Student: The target is a DUF4219 domain-containing protein from the spider Araneus ventricosus. Its site is a mostly helical surface with hydrophobic side chains flanked by lysines.

The target sequence is: MAESQARIEMLNKRNFEIWKLQMEAVLIKNDRFTYLSEVAPPPEPKEAYGSWKIEDSKTKADLILCIQPIELNLVKYCLTAKDMWETLESTYLSKGPARKTNLLKSLL

The starting minibinder, 66 residues long, is: MTYEEFLDSPNGLWLILASDAYSAEPVDDETRRFLYRAYLEQGSPLAAFLVWKARHDAREARRAAQ

Folding the sequences together gives this model.
């Protein structure tokens, strides 16, 4: 269970493209892929919101377990799995080749 | 490492957020201190999470069986 998720290299500054593909496959297997794009329902009635929140939280857990602690600051205030996913995409996809080059220079 | 330093660290943040999300509720102070001890004993946040998760899942299974 946790060991199969650990087979995904944890998200770091260099592996977003591969990480994304593998993470999407895990979420599809767990029947949680739709939470990456699903809009949160209204907070009322509380039963419907609560049921959704349980599944959303499980999706957040799946994501967090595959994110290196040093990268977690990017998403620590995100309330939903959708917010986390969009934040990760906006951080890494829009900065793909240029970001990788800059990270190499900052490490040298 | 002190408990306060743990709570302010990336590994501590990771453990708390992972546990909050996994249980779908904010973990209480007793659980945060358990995670801290497990982290010191295991030497990694993932190993500490797995120790806590095993206990959590067993507790949930017992509740479901009652």
């Amino acid at each position: 269970m946790a060991e199969s998720q650990a087979r995904i290299e944890m998200l770091n500054k260099r592996n977003f493209e591969i990480w994304k593909l593998q993470m999407e496959a895990v979420l599809i297997k767990n029947d949680r892929f739709t939470y990456l794009s699903e809009v949160a329902p209204p907070p009322e009635p509380k039963e419907a919101y609560g049921s959704w929140k349980i599944e959303d939280s499980k999706t957040k857990a799946d994501l967090i377990l595959c994110i290196q602690p040093i990268e977690l600051n990017l998403v620590k205030y995100c309330l939903t799995a959708k917010d986390m996913w969009e934040t990760l995409e906006s951080t890494y996809l829009s900065k793909g080749p240029a970001r990788k080059t800059n990270l190499l220079k900052s490490l040298l | 490492m002190t408990y306060e330093e743990f709570l302010d660290s990336p590994n501590g943040l990771w453990l708390i957020l992972a546990s909050d999300a996994y249980s779908a509720e904010p973990v209480d102070d007793e659980t945060r201190r358990f995670l801290y001890r497990a982290y010191l004993e295991q030497g990694s946040p993932l190993a500490a999470f797995l120790v806590w998760k095993a206990r959590h899942d067993a507790r949930e299974a017992r509740r479901a069986a009652q």

How do they meet?

Tutor: The binder's second helix lies across the site, with its Pro10, Leu13, Trp14, Leu17 and Ala21 facing a patch that includes target Ala61, Ile64, Leu65, Pro69 and Leu72. The fourth helix also makes contact. Every structure here is computed, and each effect is judged from a model's assessment of the predicted interface, with nothing measured in a lab. Each candidate is compared with the best so far, the working design.

Student: What does L50Q do? Binder Leu50, in the fourth helix, only grazes target Ala2.

Tutor: It brings a predicted gain and enters the working design. Gln50 has no lasting target contact, but binder Pro10 now rests against target Ile70. Glutamine may suit an exposed position better than leucine, though the link to that distant contact is unclear.

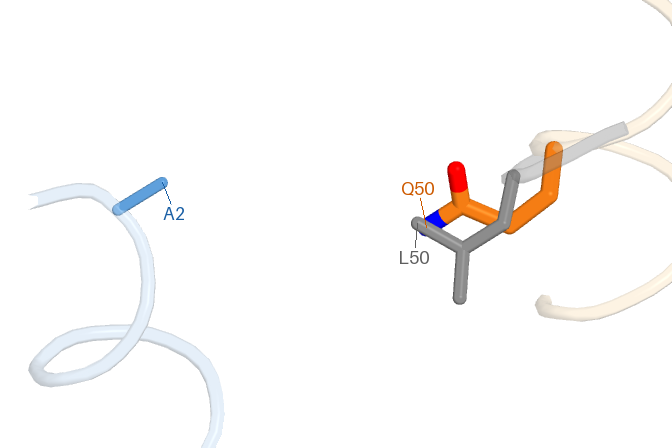
L50Q is shown near target Ala2, with the old side chain gray, the new one orange and the target blue. Dashes in these pictures mark polar contacts in a single prediction; the text counts only contacts that most of the models share.

Student: And A18F? Binder Ala18, in the second helix, lightly touches target Ile64 and Leu65.

Tutor: That is a large predicted loss. Phe18 presses on target Ala61, Ile64 and Leu65, but binder Trp14 loses its packing with Met10 and Ile64 and its hydrogen bond to the Ile64 backbone. The added ring probably crowds its neighbour out of position.

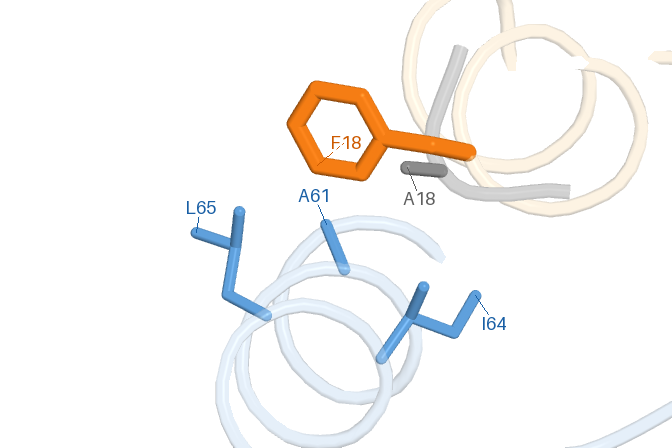
A18F is shown with target Ala61, Ile64 and Leu65.

Student: How about W14Y+S44N? Binder Trp14 contacts target Met10, Ile64, Leu65, Pro69 and Leu72, and hydrogen-bonds to the backbone of Ile64 and Ile67. Ser44, in a binder loop, has no stable target partner.

Tutor: The pair gives a predicted gain, and both swaps carry forward. Tyr14 keeps target Met10, Leu65, Pro69 and Leu72 and hydrogen-bonds to the Leu65 backbone instead, while binder Leu17 picks up Ile64. The smaller ring may let the helix settle differently, but this candidate cannot tell us which swap helps.

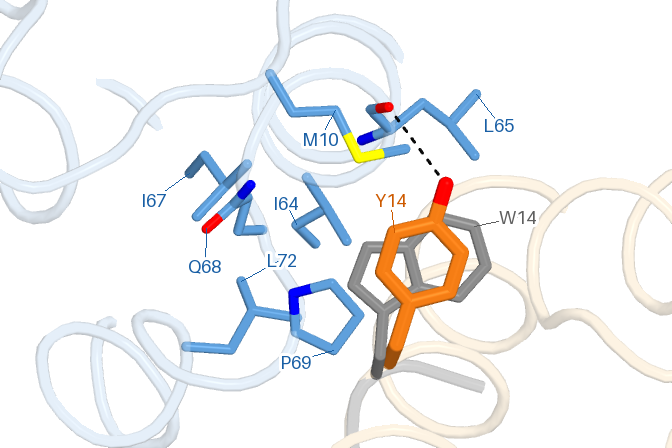
W14Y is shown among target Met10, Ile64, Leu65, Ile67, Gln68, Pro69 and Leu72.

Student: Binder Phe49 reaches from the fourth helix to target Leu65. What happens with F49V?

Tutor: A large predicted loss follows, and the binder can no longer be placed reliably. Valine is hydrophobic too, but probably too short to cover Leu65 as the ring does.

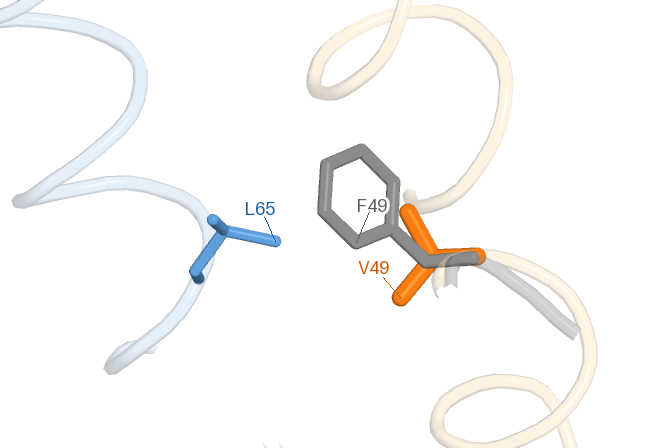
F49V is shown beside target Leu65.

Student: Suppose Y14W restores tryptophan, replacing the tyrosine that lies against target Met10, Leu65, Pro69 and Leu72?

Tutor: The prediction is essentially unchanged, so Tyr14 stays. Trp14 recovers its hydrogen bonds to the backbone of target Ile64 and Ile67 and its packing with Ile64, which binder Leu17 gives up. Either ring seems to serve. That suggests S44N contributes to the earlier gain, although no contact explains how.

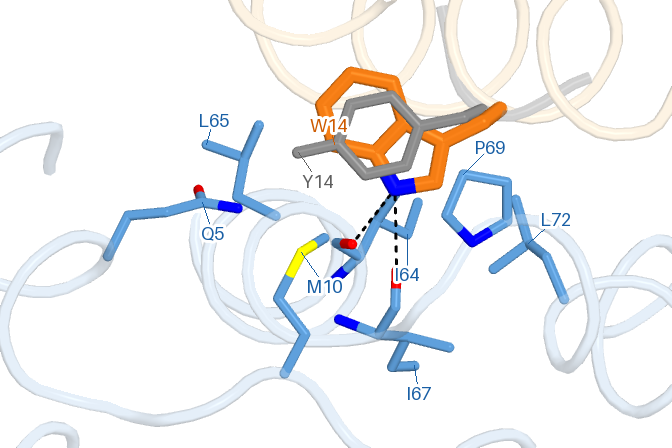
Y14W is shown with target Gln5, Met10, Ile64, Leu65, Ile67, Pro69 and Leu72.

Student: What about L13R+A18L? Binder Leu13 rests on target Leu72, Asn73 and Lys76, while Ala18 skims Ala61, Ile64 and Leu65.

Tutor: This candidate suffers a large predicted loss, with no trustworthy arrangement of the complex. Arginine would bring positive charge near target Lys76, and leucine may overfill the space at binder position 18. Either or both could be responsible.

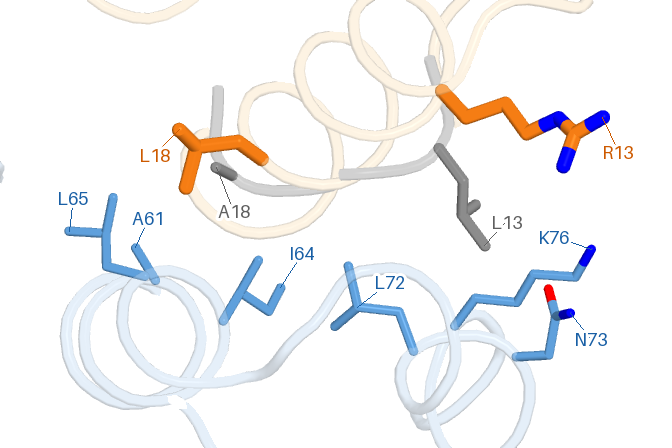
L13R+A18L is shown with target Ala61, Ile64, Leu65, Leu72, Asn73 and Lys76.

Student: And A18V alone, at that alanine bordering target Ala61, Ile64 and Leu65?

Tutor: The predicted loss is large. Val18 engages those residues more fully, and binder Tyr14 gains contact with target Ile64, so the contacts alone don't explain it. My inference is that the helices approach too closely for extra bulk. Valine also favors a helix less than alanine does.

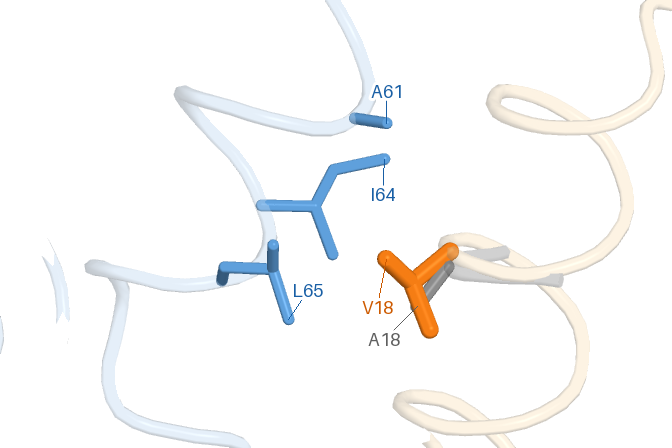
A18V is shown against target Ala61, Ile64 and Leu65.

Student: Binder Ala24 sits in a loop, just reaching target Ser57. How does A24S fare?

Tutor: It comes out as a predicted loss. Ser24 brushes target Ile54 and Ser57 without a hydrogen bond to either. Perhaps its hydroxyl sheds some water and gets nothing back, but such faint contacts leave the cause uncertain.

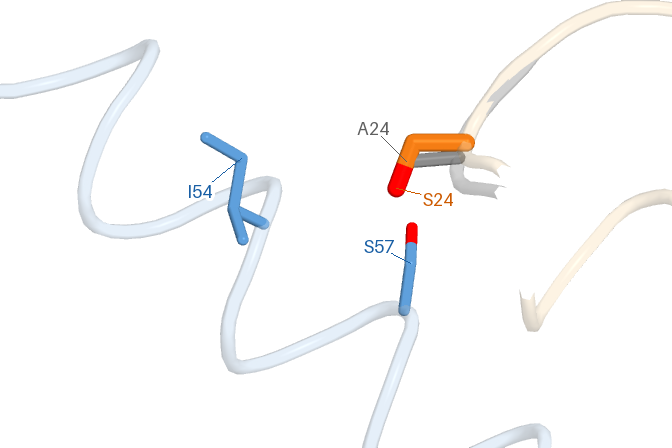
A24S is shown near target Ile54 and Ser57.

Student: What of A21E? Binder Ala21, in the second helix, nestles against target Lys60 and Ala61.

Tutor: It produces a large predicted loss, even though Glu21 forms a salt bridge with target Lys60, hydrogen-bonds to Ser57 and contacts Ala61 and Ile64. Fitting a long, charged side chain into a close junction probably costs more than those interactions repay.

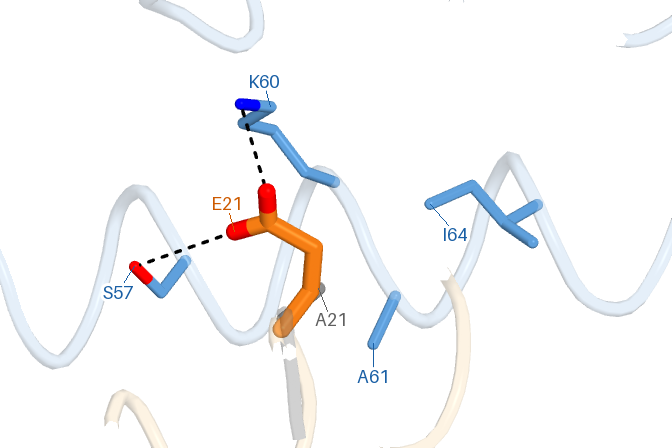
A21E is shown with target Ser57, Lys60, Ala61 and Ile64.

Student: L13Y replaces the binder leucine lying on target Leu72, Asn73 and Lys76. What follows?

Tutor: A large predicted loss, with the binder's position too uncertain to read new contacts. Leucine probably fits against Leu72 and the hydrocarbon stem of Lys76 in a way that a longer, rigid ring cannot.

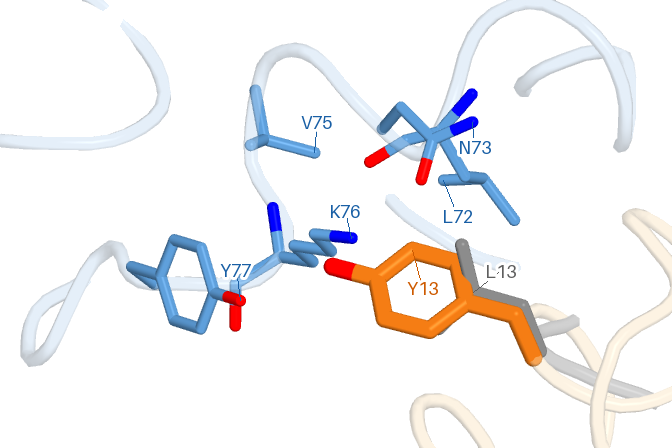
L13Y is laid onto the earlier design's pose, with target Leu72, Asn73, Val75, Lys76 and Tyr77.

Student: How does Y14W+A18G do? Binder Tyr14 contacts target Met10, Leu65, Pro69 and Leu72, and Ala18 grazes Ala61, Ile64 and Leu65.

Tutor: Together they cause a large predicted loss. Trp14 keeps the tyrosine's packing partners and bonds to the backbone of target Ile64 and Ile67, while Gly18 retains only a faint touch on Ile64. Since Y14W alone is neutral, glycine is the likely cause. It removes a small space-filling methyl group and tends to loosen helices.

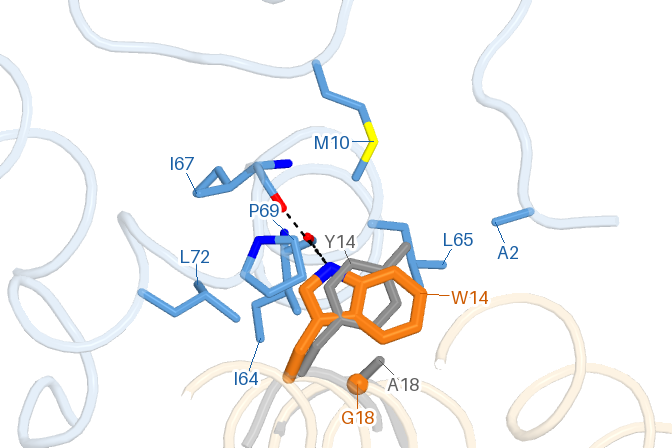
Y14W+A18G is shown with target Ala2, Met10, Ile64, Leu65, Ile67, Pro69 and Leu72.

Student: Binder Tyr22, in the second helix, makes only glancing contact with target Ala61. What does Y22D do?

Tutor: It leads to a large predicted loss, and no dependable binding mode emerges. That light contact hardly accounts for it. The ring may support the binder's own fold, or aspartate's charge may be unwelcome beside the hydrophobic patch.

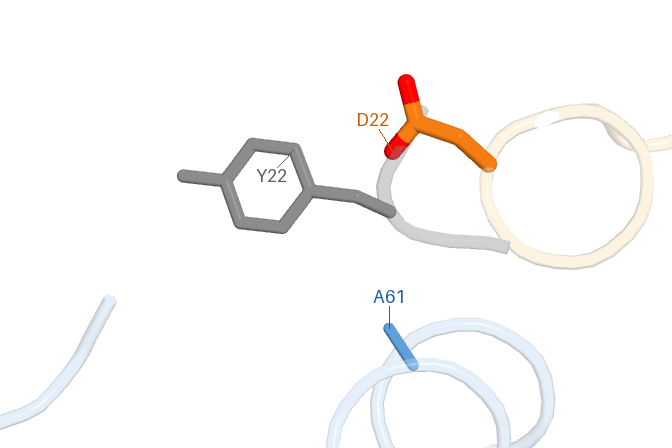
Y22D is shown beside target Ala61.

Student: And L13V+A18Q? That changes the binder leucine on target Leu72, Asn73 and Lys76, and the alanine next to Ala61, Ile64 and Leu65.

Tutor: The result is a large predicted loss, leaving the docking unresolved. Valine may lack leucine's reach, and glutamine may be too big and polar for its slot, but their effects cannot be separated here.

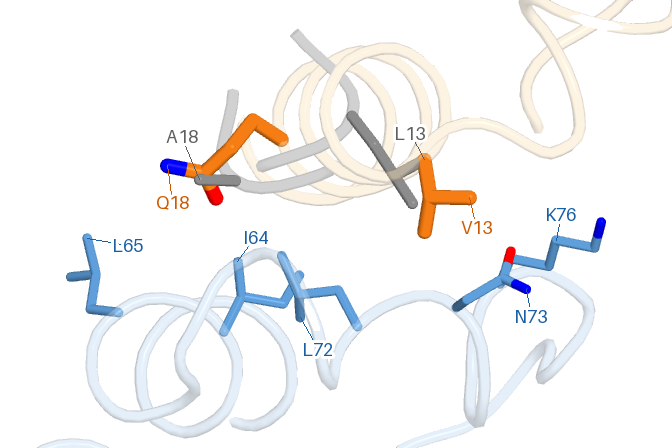
L13V+A18Q is shown with target Ile64, Leu65, Leu72, Asn73 and Lys76.

Student: What about D20E? Binder Asp20 is in the second helix and makes no consistent target contact.

Tutor: This swap yields a predicted gain and joins the working design. Glu20 just reaches target Ser57, which seems too little to explain it. Glutamate keeps the charge and favors helices more than aspartate, so it may steady the binding helix.

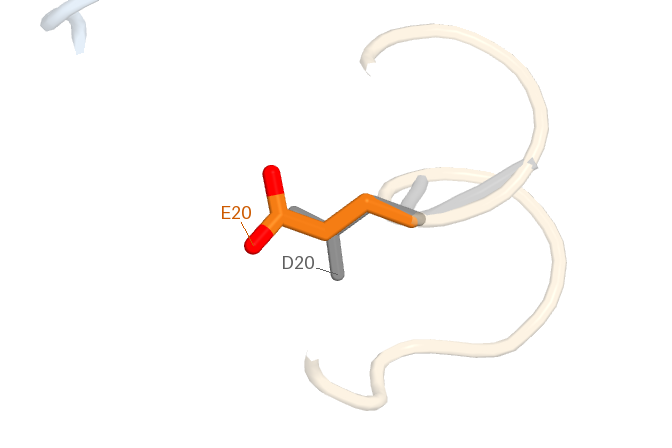
D20E is shown with no target residue close enough to draw.

Student: Binder Ala21 sits against target Lys60 and Ala61, and its backbone now hydrogen-bonds to Ser57. How does A21L turn out?

Tutor: As a large predicted loss, with no convincing placement of the binder. Both charged glutamate and hydrophobic leucine fare badly here, which points to size as the shared problem.

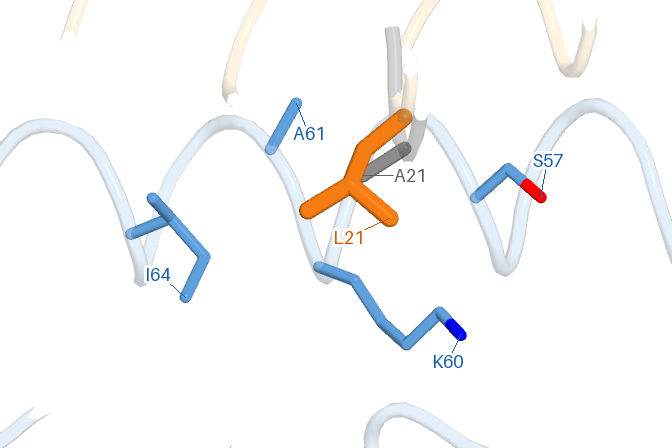
A21L is shown with target Ser57, Lys60, Ala61 and Ile64.

Student: And L46W? Binder Leu46, in the fourth helix, brushes target Gln5 and Leu65.

Tutor: The prediction stays about level, so the working design keeps leucine. Trp46 lies against target Ala2 and Leu65. This edge of the interface seems to have room for a large ring without rewarding it.

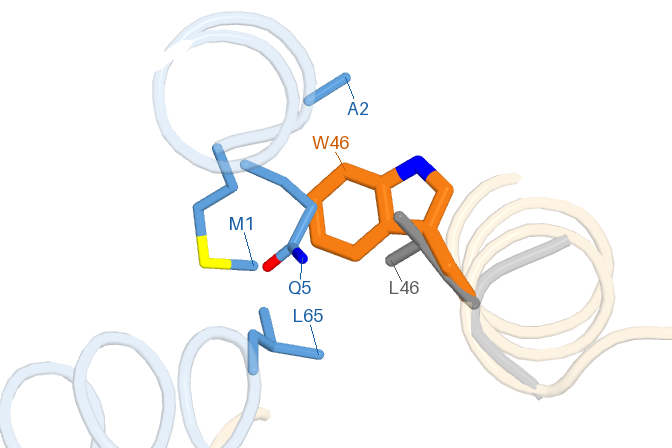
L46W is shown with target Met1, Ala2, Gln5 and Leu65.

Student: What does F49V do with Glu20 in place? Binder Phe49 still leans on target Leu65.

Tutor: Again there is a large predicted loss, and the complex has no reliable geometry. Glu20 does not compensate, which supports the idea that the ring is needed to cover Leu65 or to brace the binder's helices.

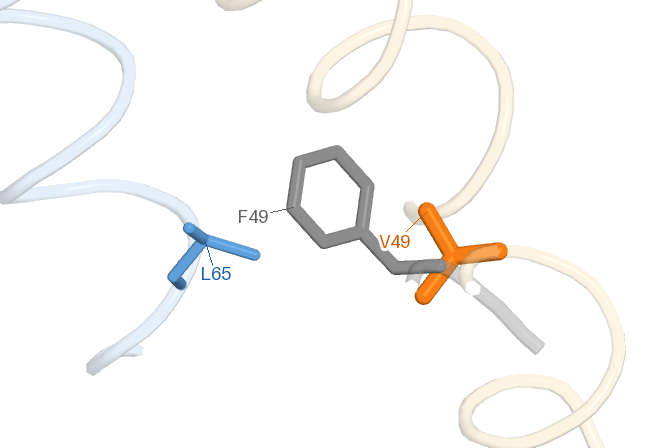
F49V is shown next to target Leu65.

Student: Which design is best overall?

Tutor: The one carrying W14Y+D20E+S44N+L50Q, a large predicted gain over the start with a confidently modelled interface.

Its sequence is: MTYEEFLDSPNGLYLILASEAYSAEPVDDETRRFLYRAYLEQGNPLAAFQVWKARHDAREARRAAQ

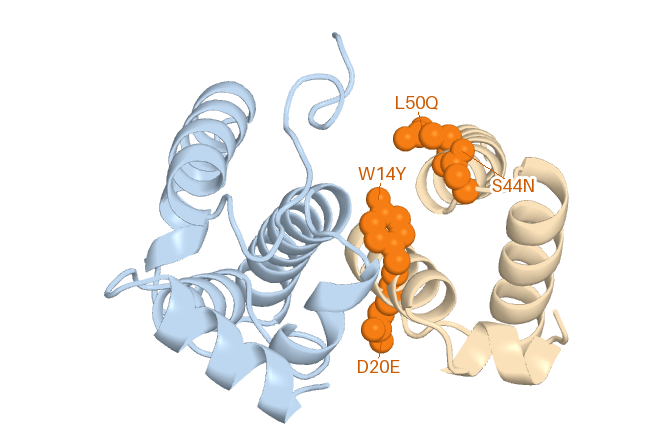
The whole final complex is shown with the target pale blue, the binder pale orange and the side chains that differ from the start as orange spheres.

Student: So what does this target want from a binder?

Tutor: The predictions favor a closely fitting helix with a mostly hydrophobic face. Binder position 14 suits tyrosine or tryptophan, a ring that covers target Met10, Leu65, Pro69 and Leu72 while hydrogen-bonding to the backbone. Leucine is favored at binder position 13, against target Leu72, Asn73 and Lys76, and phenylalanine at 49, over target Leu65. Binder Pro10 meets target Pro69 and Ile70, and binder Leu17 spans Ile64, Leu72 and Lys76, though no candidate varies either.

Where the helices come closest, the predictions favor alanine at binder positions 18 and 21. They disfavor added bulk at both, even when it makes new contacts, and probably glycine at 18. They also disfavor tyrosine at 13, aspartate at 22, serine at 24 and valine at 49. The favored approach is to preserve that close fit and explore polar swaps around it, like the binder's Glu20 and Gln50.